Student: The target is UbiT, a ubiquinone biosynthesis accessory factor from Alteromonadaceae, and the binder is a 93-residue miniprotein.
Target sequence: MLTRLKRSLVKEMPRVLSLPAKYCPFSLQSLVIEKALAVSFAEAIEDGDLDFLEQRHLKLTVSDLNASWYITFSQQKLQVQAKADTVDVSFSGELNDFVLMMGRQEDPDTLFFQRRLKIEGDTELGLELKNLLDNLDIDDLPNWVKAALTQSAELVAQYQPA
Starting binder sequence: SDEILEAIFEIVEKVFKVQDKVFEFDEDDENLKSFVSFFLLIILIITLLIFAAPLKNDDKDDDDPLEQFKDYKEDVDDILDDLEEDIEEEEDD

Predicted complex (target, then binder):
């Protein structure tokens, strides 16, 4: 009984999150994403692990939200744009698989092997991006954000339909 | 403006209706409560942001704010109606 309802709620999660992607101004989207990236990769920025993105563009796509963002690295900051003339590396997948990765319910290597998350483009940039994702650290995000990611990932892991 | 305010009240009313129904099923299921609360909170936040968009001089191509809000309300109504149907099916079992 409740299992069917929980599976339905997990299925509806991309529809709800498509609302901010569709209706929220891009300047607000970019502000939120830039701040989240700055917190999550603060250590990687200091270590020079993001230098591979200088003068390059990563296209991040959440395919079931029909949303894409262009990410570059400049002046020790990850910057998010609505458009880019070039795409050097592309990172794509569906929302719930990103949630599983970020909430540590699935290993990123497993998701890439199963082709649920995809990195395409320049082979060397793709390897650098995979290494970066292995070192992703959400511990510095606000506690309510960590709780939301963790709880959502647990529900997706238990009740995601096939 | 009065149409937008009416639509906002309808969205808020549906949001709380769904929340009340889900919380009646099982008070001990914290993951379900948290998940539903995040969904409904996102809807409320976006509704308020779209209401504020005319105050910020939105610069989009098809820039009729009333049409944009009608599209948003249709999307929200579809989501909430689907959730209500699923909840009612659980109640009947």
């Amino acid at each position: 009984m409740l299992t069917r309802l929980k599976r339905s709620l997990v299925k509806e999660m991309p529809r709800v999150l498509s609302l901010p992607a569709k209706y929220c101004p891009f300047s607000l989207q970019s502000l939120v994403i830039e701040k989240a990236l700055a917190v999550s990769f603060a250590e990687a920025i200091e270590d020079g692990d993001l230098d591979f993105l200088e003068q390059r563009h990563l296209k991040l796509t959440v395919s079931d939200l029909n949303a894409s963002w262009y990410i570059t690295f400049s002046q020790q900051k990850l910057q998010v744009q609505a458009k880019a003339d070039t795409v050097d590396v592309s990172f794509s997948g569906e929302l719930n698989d990103f949630v599983l990765m970020m909430g540590r319910q699935e290993d990123p290597d497993t998701l890439f092997f199963q082709r649920r998350l995809k990195i395409e483009g320049d082979t060397e940039l793709g390897l650098e991006l995979k290494n970066l994702l292995d070192n992703l650290d959400i511990d510095d995000l606000p506690n309510w954000v960590k709780a939301a990611l963790t709880q959502s990932a647990e529900l997706v892991a238990q009740y995601q339909p096939a | 403006s009065d149409e937008i305010l009416e639509a906002i009240f309808e969205i808020v009313e549906k949001v709380f209706k769904v929340q009340d129904k889900v919380f009646e099923f099982d008070e001990d299921d914290e993951n379900l409560k948290s998940f539903v609360s995040f969904f409904l909170l996102i809807i409320l936040i976006i509704t308020l942001l779209i209401f504020a968009a005319p105050l910020k001089n939105d610069d989009k191509d098809d820039d009729d704010p009333l049409e944009q809000f009608k599209d948003y309300k249709e999307d929200v109504d579809d989501i909430l109606d689907d959730l209500e149907e699923d909840i009612e099916e659980e109640e009947d079992d």
Nothing here was tested in a laboratory; the structures and every effect on binding are a model's predictions. Trial 1 is Y72W. Binder Tyr72, in helix 3, packs against target Leu19 and Tyr23, and its backbone hydrogen-bonds to Tyr23. What does tryptophan do there?

Tutor: It is a far poorer predicted binder, so the working design stays as it is. The model no longer settles on a reliable placement for the complex, so no new contacts can be read. Trp is bulkier than Tyr and may not fit the same space.

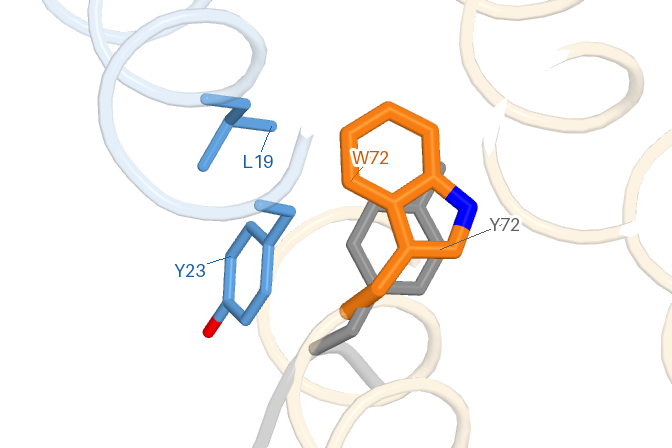
Y72W beside target Leu19 and Tyr23, with the old side chain gray, the new one orange and the target's residues blue. The close-ups each come from a single predicted structure, whose polar contacts are dashed; a bond that most other predictions lack is treated as absent in the text.

Student: Trial 2 pairs I79T with E90P, both in helix 3. Ile79 packs on target Arg15 and Val16. Glu90 packs on Leu2, and its side chain hydrogen-bonds to the backbone of Leu5. How does the pair fare?

Tutor: Predicted binding is greatly reduced, and the working design is kept. Again there is no dependable pose to inspect. Thr is more polar than Ile, and proline tends to disrupt helices, so either mutation could contribute; the pair doesn't separate them.

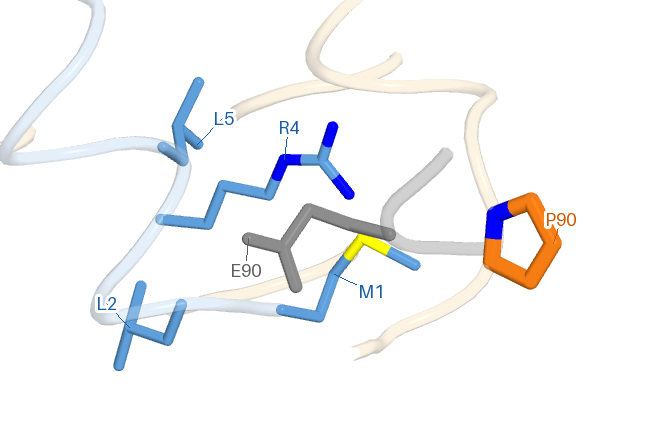
E90P beside target Met1, Leu2, Arg4 and Leu5.

Student: In trial 3, I46T and D86E arrive together. Ile46, in helix 2, packs on target Pro20; Asp86, in helix 3, packs on Ser8 and hydrogen-bonds to it.

Tutor: That is a large predicted gain, and both mutations are carried forward. Thr46 now packs on Leu19, while Glu86 keeps both contacts with Ser8. Nearby, Leu32 gains Leu5, Ile42 gains Pro20 and Leu49 gains Cys24. Glu preserves the negative charge with a longer side chain, which may suit the site, but the credit can't be divided between the two mutations.

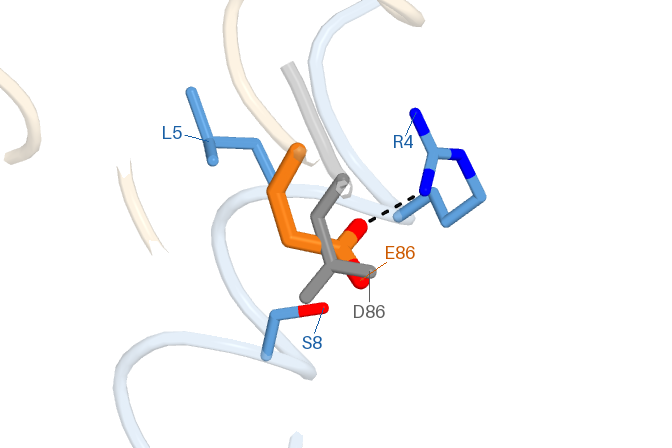
D86E beside target Arg4, Leu5 and Ser8.

Student: Trial 4 puts I50D in helix 2 and Y72N in helix 3. Ile50 packs on target Tyr23, the same residue that Tyr72 touches along with Leu19. Can polar side chains replace them?

Tutor: The complex is predicted to be strongly destabilized, and neither mutation is kept. The model offers no trustworthy arrangement. Both changes take nonpolar or aromatic surface away from Tyr23, a likely reason for the loss, though their separate shares are unknown.

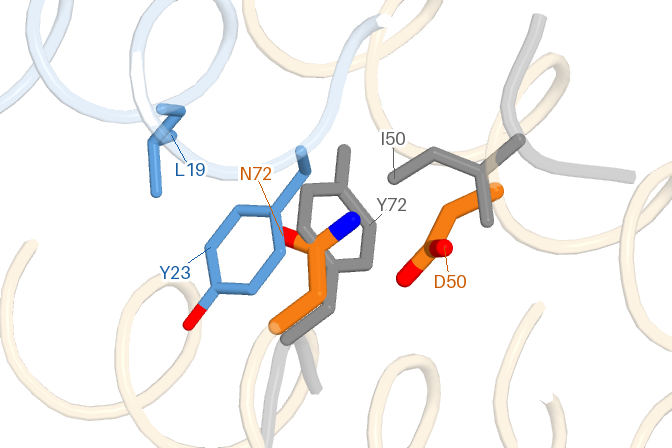
Y72N and I50D beside target Leu19 and Tyr23.

Student: Trial 5 returns to Y72W, now in the improved background and joined by D59Y. Asp59 lies in the loop between helices 2 and 3 and has no steady contact with the target. Tyr72 still touches Leu19 and Tyr23.

Tutor: The pair is a much poorer predicted binder, and the working design stands. No pose is reliable enough to show what the new residues touch. The result agrees with Y72W alone in trial 1, so Trp's bulk remains a plausible problem, but D59Y may add to it.

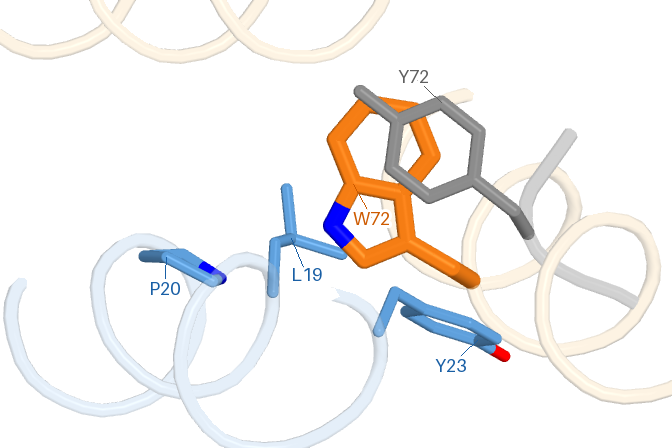
Y72W laid onto the earlier design's pose, beside target Leu19, Pro20 and Tyr23.

Student: Trial 6 combines I43T in helix 2 with D71E in helix 3. Ile43 makes only slight contact with target Val16 and Leu19. Asp71 packs on Tyr23, and its backbone hydrogen-bonds there too. Glu keeps the charge, so what happens?

Tutor: A large predicted loss, so both are dropped. Yet Glu71 keeps its Tyr23 contacts and adds a salt bridge with Lys22, while Thr43 touches what Ile43 did. Elsewhere, Asn31 gains contacts with Gln151, Glu154 and Leu155, but Leu32 loses Leu2 and Leu5. These contacts don't account for so large a drop.

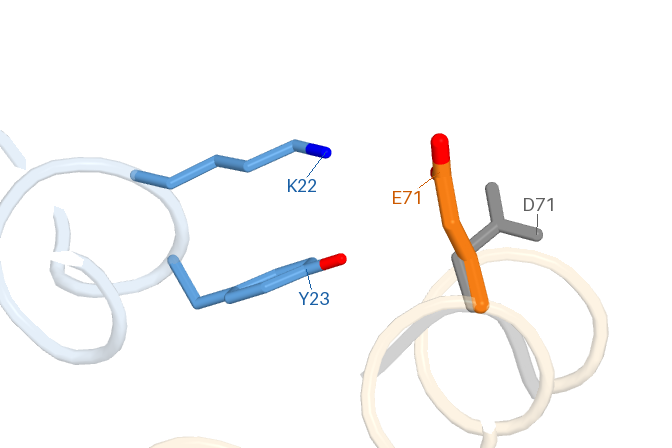
D71E beside target Lys22 and Tyr23.

Student: Trial 7 has three mutations: F38Y in helix 2, with E86G and E90P in helix 3. Phe38 packs on target Ala148, and Glu86 packs on and hydrogen-bonds to Ser8. Glu90 packs on Leu2 and Leu5, forms a salt bridge with Arg4, and hydrogen-bonds through its side chain to Leu5's backbone.

Tutor: Predicted binding is reduced, and the working design is unchanged. Tyr38 still packs on Ala148, but Gly86 leaves only light contact around Ser8, and Pro90 packs on Arg4 alone. Losing two negative side chains near Arg4 probably hurts, though the trial can't say which mutation matters most.

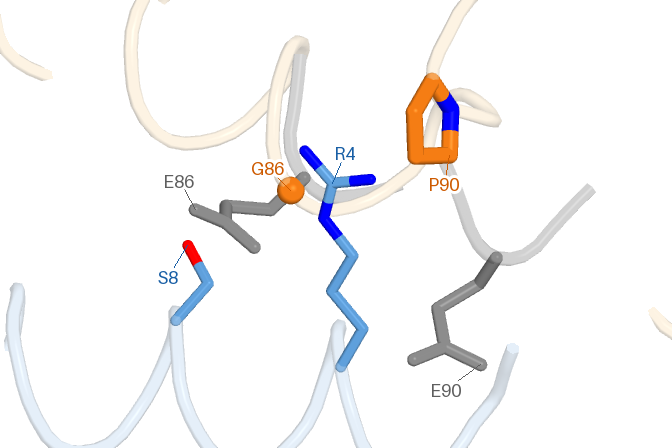
E90P and E86G beside target Arg4 and Ser8, with the old binder laid onto the new pose.

Student: Trial 8 is a single mutation, I42E. Ile42, in helix 2, packs on target Val16, Leu17 and Pro20. Does a charge work there?

Tutor: No: the complex is predicted to be greatly destabilized, and Ile42 stays. Glu42 reaches the same three residues, but a charged side chain is probably a poor match for such nonpolar neighbors. Leu32 also loses Leu2 and Leu5, while Asp26 gains Leu2.

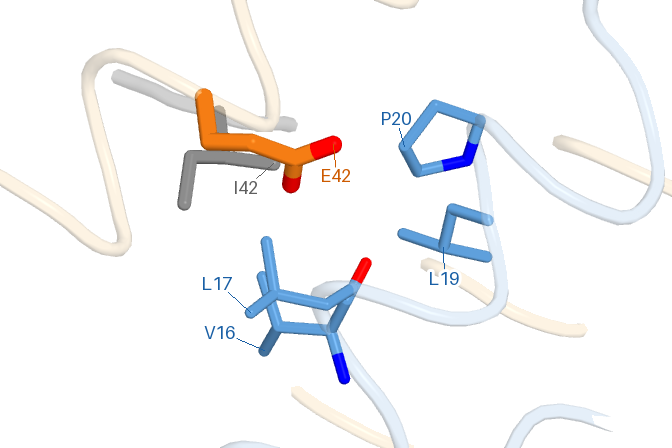
I42E beside target Val16, Leu17, Leu19 and Pro20.

Student: Trial 9 brings F38L and K56D in helix 2 and Q68F in helix 3. Phe38 packs on target Ala148, Lys56 has no steady contact, and Gln68 packs on Tyr23.

Tutor: This one is a better predicted binder, and all three mutations join the working design. Leu38 still packs on Ala148, Phe68 still packs on Tyr23, and Asp56 touches nothing steadily. Asn31's backbone gains a hydrogen bond to Gln151, although Glu89 loses its salt bridge with Arg4 and Glu90 its hydrogen bond to Leu5. An aromatic Phe facing Tyr23 may help, but the trial doesn't isolate it.

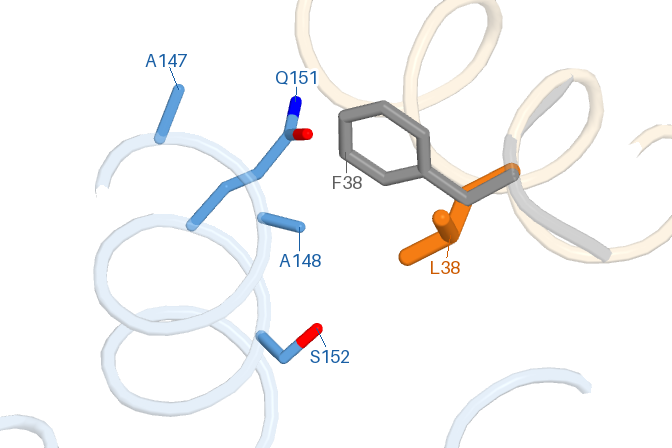
F38L beside target Ala147, Ala148, Gln151 and Ser152.

Student: Trial 10 makes F39I and A53P in helix 2, plus E90L in helix 3. Phe39 packs on target Leu9, Glu12, Met13 and Val16. Ala53 only grazes Pro25, and Glu90 packs on Leu2 and Leu5.

Tutor: There is a predicted loss, and none of the three is kept. Ile39 holds Leu9 and Val16 but not Glu12 or Met13. Pro53 has no steady contact, and Leu90 packs on Met1, Arg4 and Leu5. Proline within a helix is a plausible culprit, but so are the other two changes.

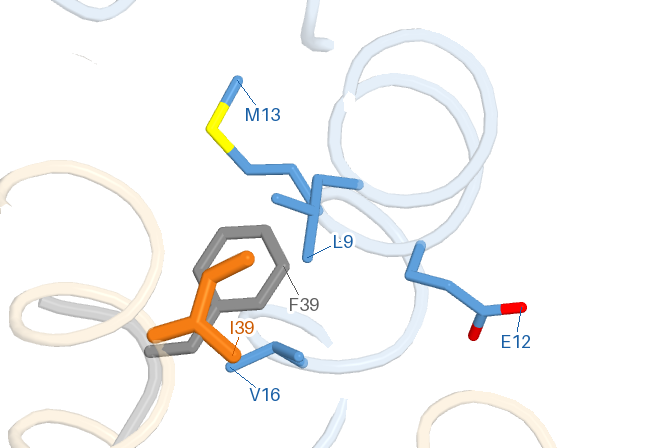
F39I beside target Leu9, Glu12, Met13 and Val16.

Student: Trial 11 is Y72F alone. Tyr72 packs on target Leu19 and Tyr23 and makes its backbone hydrogen bond to Tyr23. Phe removes little more than a hydroxyl group.

Tutor: Even so, it is a poorer predicted binder, and Tyr72 remains. Phe72 packs on the same two residues, but the backbone hydrogen bond to Tyr23 is gone, as is Asn31's to Gln151. Tyr's polar hydroxyl seems to matter here, though the contacts don't show how.

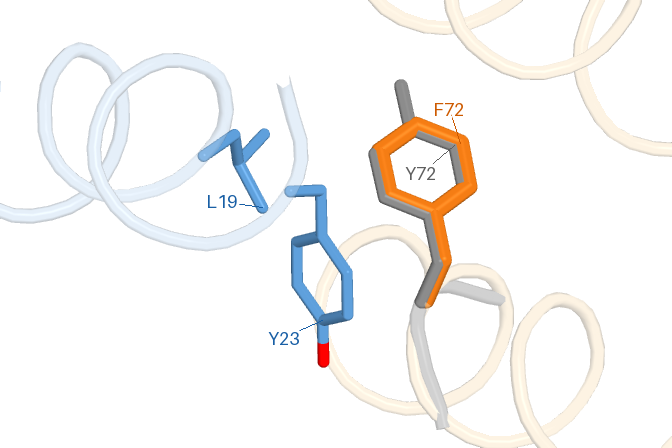
Y72F beside target Leu19 and Tyr23.

Student: Trial 12 joins I79A in helix 3 with D93L at the binder's last residue. Ile79 packs on target Arg15, Val16 and Leu19; Asp93 forms a salt bridge with Arg4.

Tutor: Predicted binding falls, and the working design is retained. Ala79 only skims Arg15, and Leu93 has little contact with Arg4. Ala offers less nonpolar surface, and Leu can't form a salt bridge, so both changes are reasonable suspects.

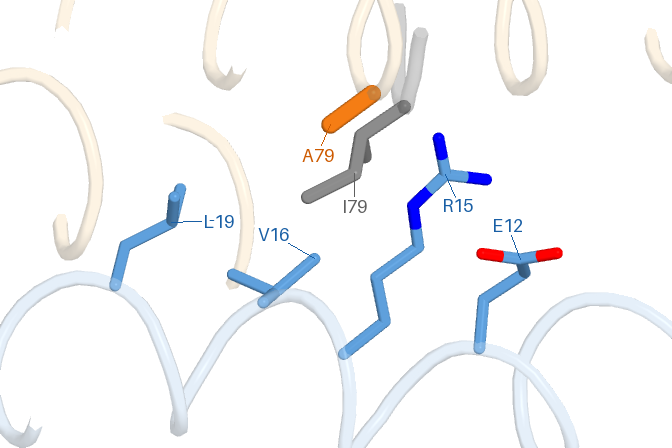
I79A beside target Glu12, Arg15, Val16 and Leu19.

Student: Trial 13 tries I42L in helix 2 and E90I in helix 3. Ile42 packs on target Val16, Leu17 and Pro20, and Glu90 on Leu2 and Leu5. Both newcomers are nonpolar.

Tutor: The result is a large predicted loss, so neither is adopted. Leu42 keeps only Val16, and Ile90 only Leu5. Glu86 exchanges its hydrogen bond to Ser8 for a salt bridge with Arg4. Poorer packing at position 42 may contribute, but E90I is tied up in the same result.

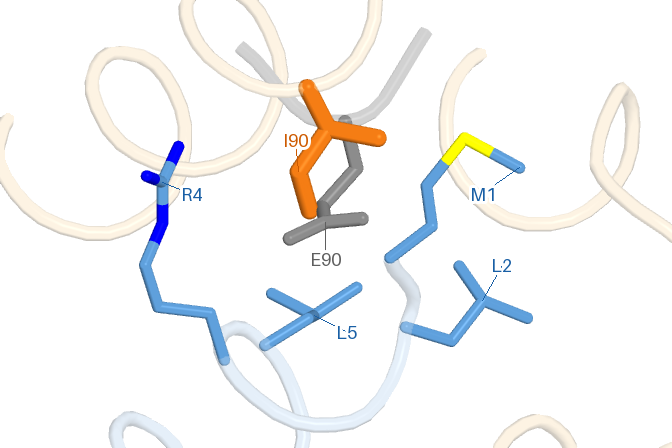
E90I beside target Met1, Leu2, Arg4 and Leu5.

Student: Trial 14 groups D29H, in the loop before helix 2, with F68Y and E90Q in helix 3. Asp29 forms a salt bridge with target Lys6, Phe68 packs on Tyr23, and Glu90 packs on Leu2 and Leu5.

Tutor: The trio is predicted to destabilize the complex, and the working design holds. His29 packs on Leu2 instead of pairing with Lys6. Tyr68 adds a hydrogen bond to Tyr23's backbone, and Gln90 adds ones to the backbones of Met1 and Leu2. Losing the opposite charge facing Lys6 could outweigh those gains, but the mutations aren't separated.

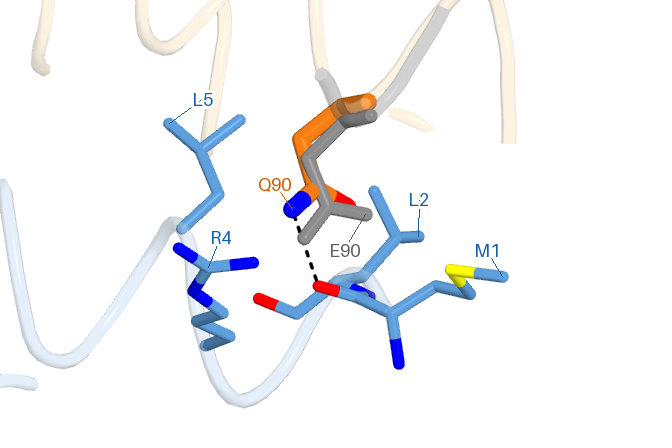
E90Q beside target Met1, Leu2, Arg4 and Leu5.

Student: Trial 15 is F39L on its own. Phe39, in helix 2, packs on target Leu9, Glu12, Met13 and Val16. What does the smaller side chain do?

Tutor: Predicted binding is improved, and F39L is carried forward. Leu39 packs on Met13 and Val16, giving up Leu9 and Glu12, while neighboring Ile43 now packs on Val16. A smaller nonpolar side chain may let the helix settle better there.

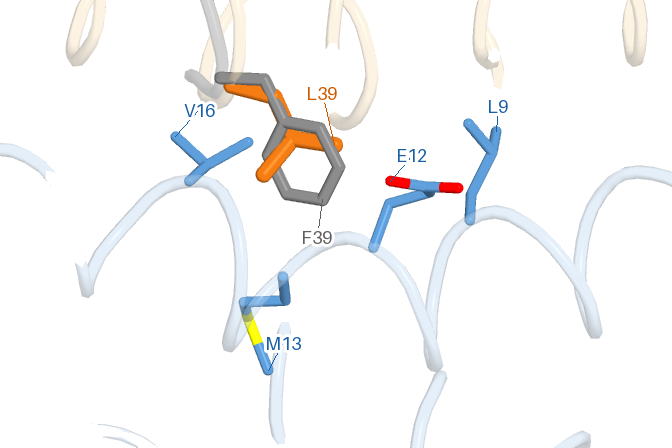
F39L beside target Leu9, Glu12, Met13 and Val16.

Student: Which design is the overall best?

Tutor: The one that now carries I46T, D86E, F38L, K56D, Q68F and F39L. It is a far better predicted binder than the starting design.
Final binder sequence: SDEILEAIFEIVEKVFKVQDKVFEFDEDDENLKSFVSLLLLIILITTLLIFAAPLDNDDKDDDDPLEFFKDYKEDVDDILDDLEEEIEEEEDD

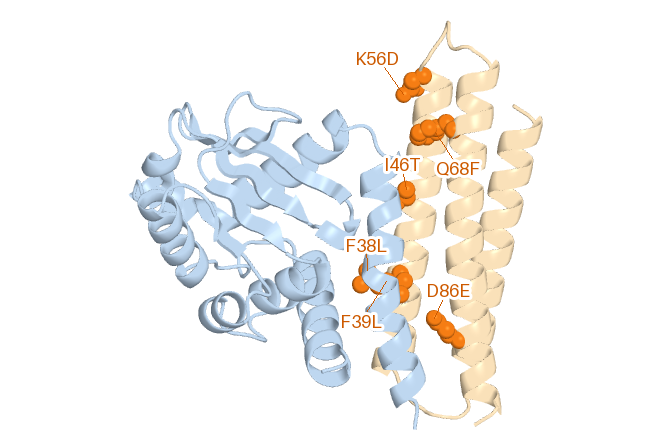
The whole final complex, with the target pale blue, the binder pale orange and the side chains that differ from the start shown as orange spheres.

Student: So what does this target want from a binder?

Tutor: The predictions favor a nonpolar face on helix 2. Ile42 should stay nonpolar, since Glu alone brings a large predicted loss; Leu also fares badly there, but only alongside E90I. At position 39, Leu beats Phe on its own evidence, while Ile was tried only in company.

On helix 3, Tyr72 is the clearest requirement: Trp and Phe each reduce predicted binding alone. Ile79 looks worth keeping, as Thr and Ala both appear in poorer designs, though never alone. The same caution covers Glu90, where Pro, Leu, Ile and Gln all sit in losing combinations.

Acidic side chains suit the target's basic residues: Asp29 faces Lys6, Asp75 faces Lys22 and Asp82 faces Arg15. Only Asp29 was changed, and not by itself. Thr46 with Glu86, and Leu38 with Asp56 and Phe68, are favored as groups.

Avoid a charge at position 42 and be wary of proline within the helices. Don't simply chase extra contacts either: D71E with I43T gained a salt bridge and still came out far worse.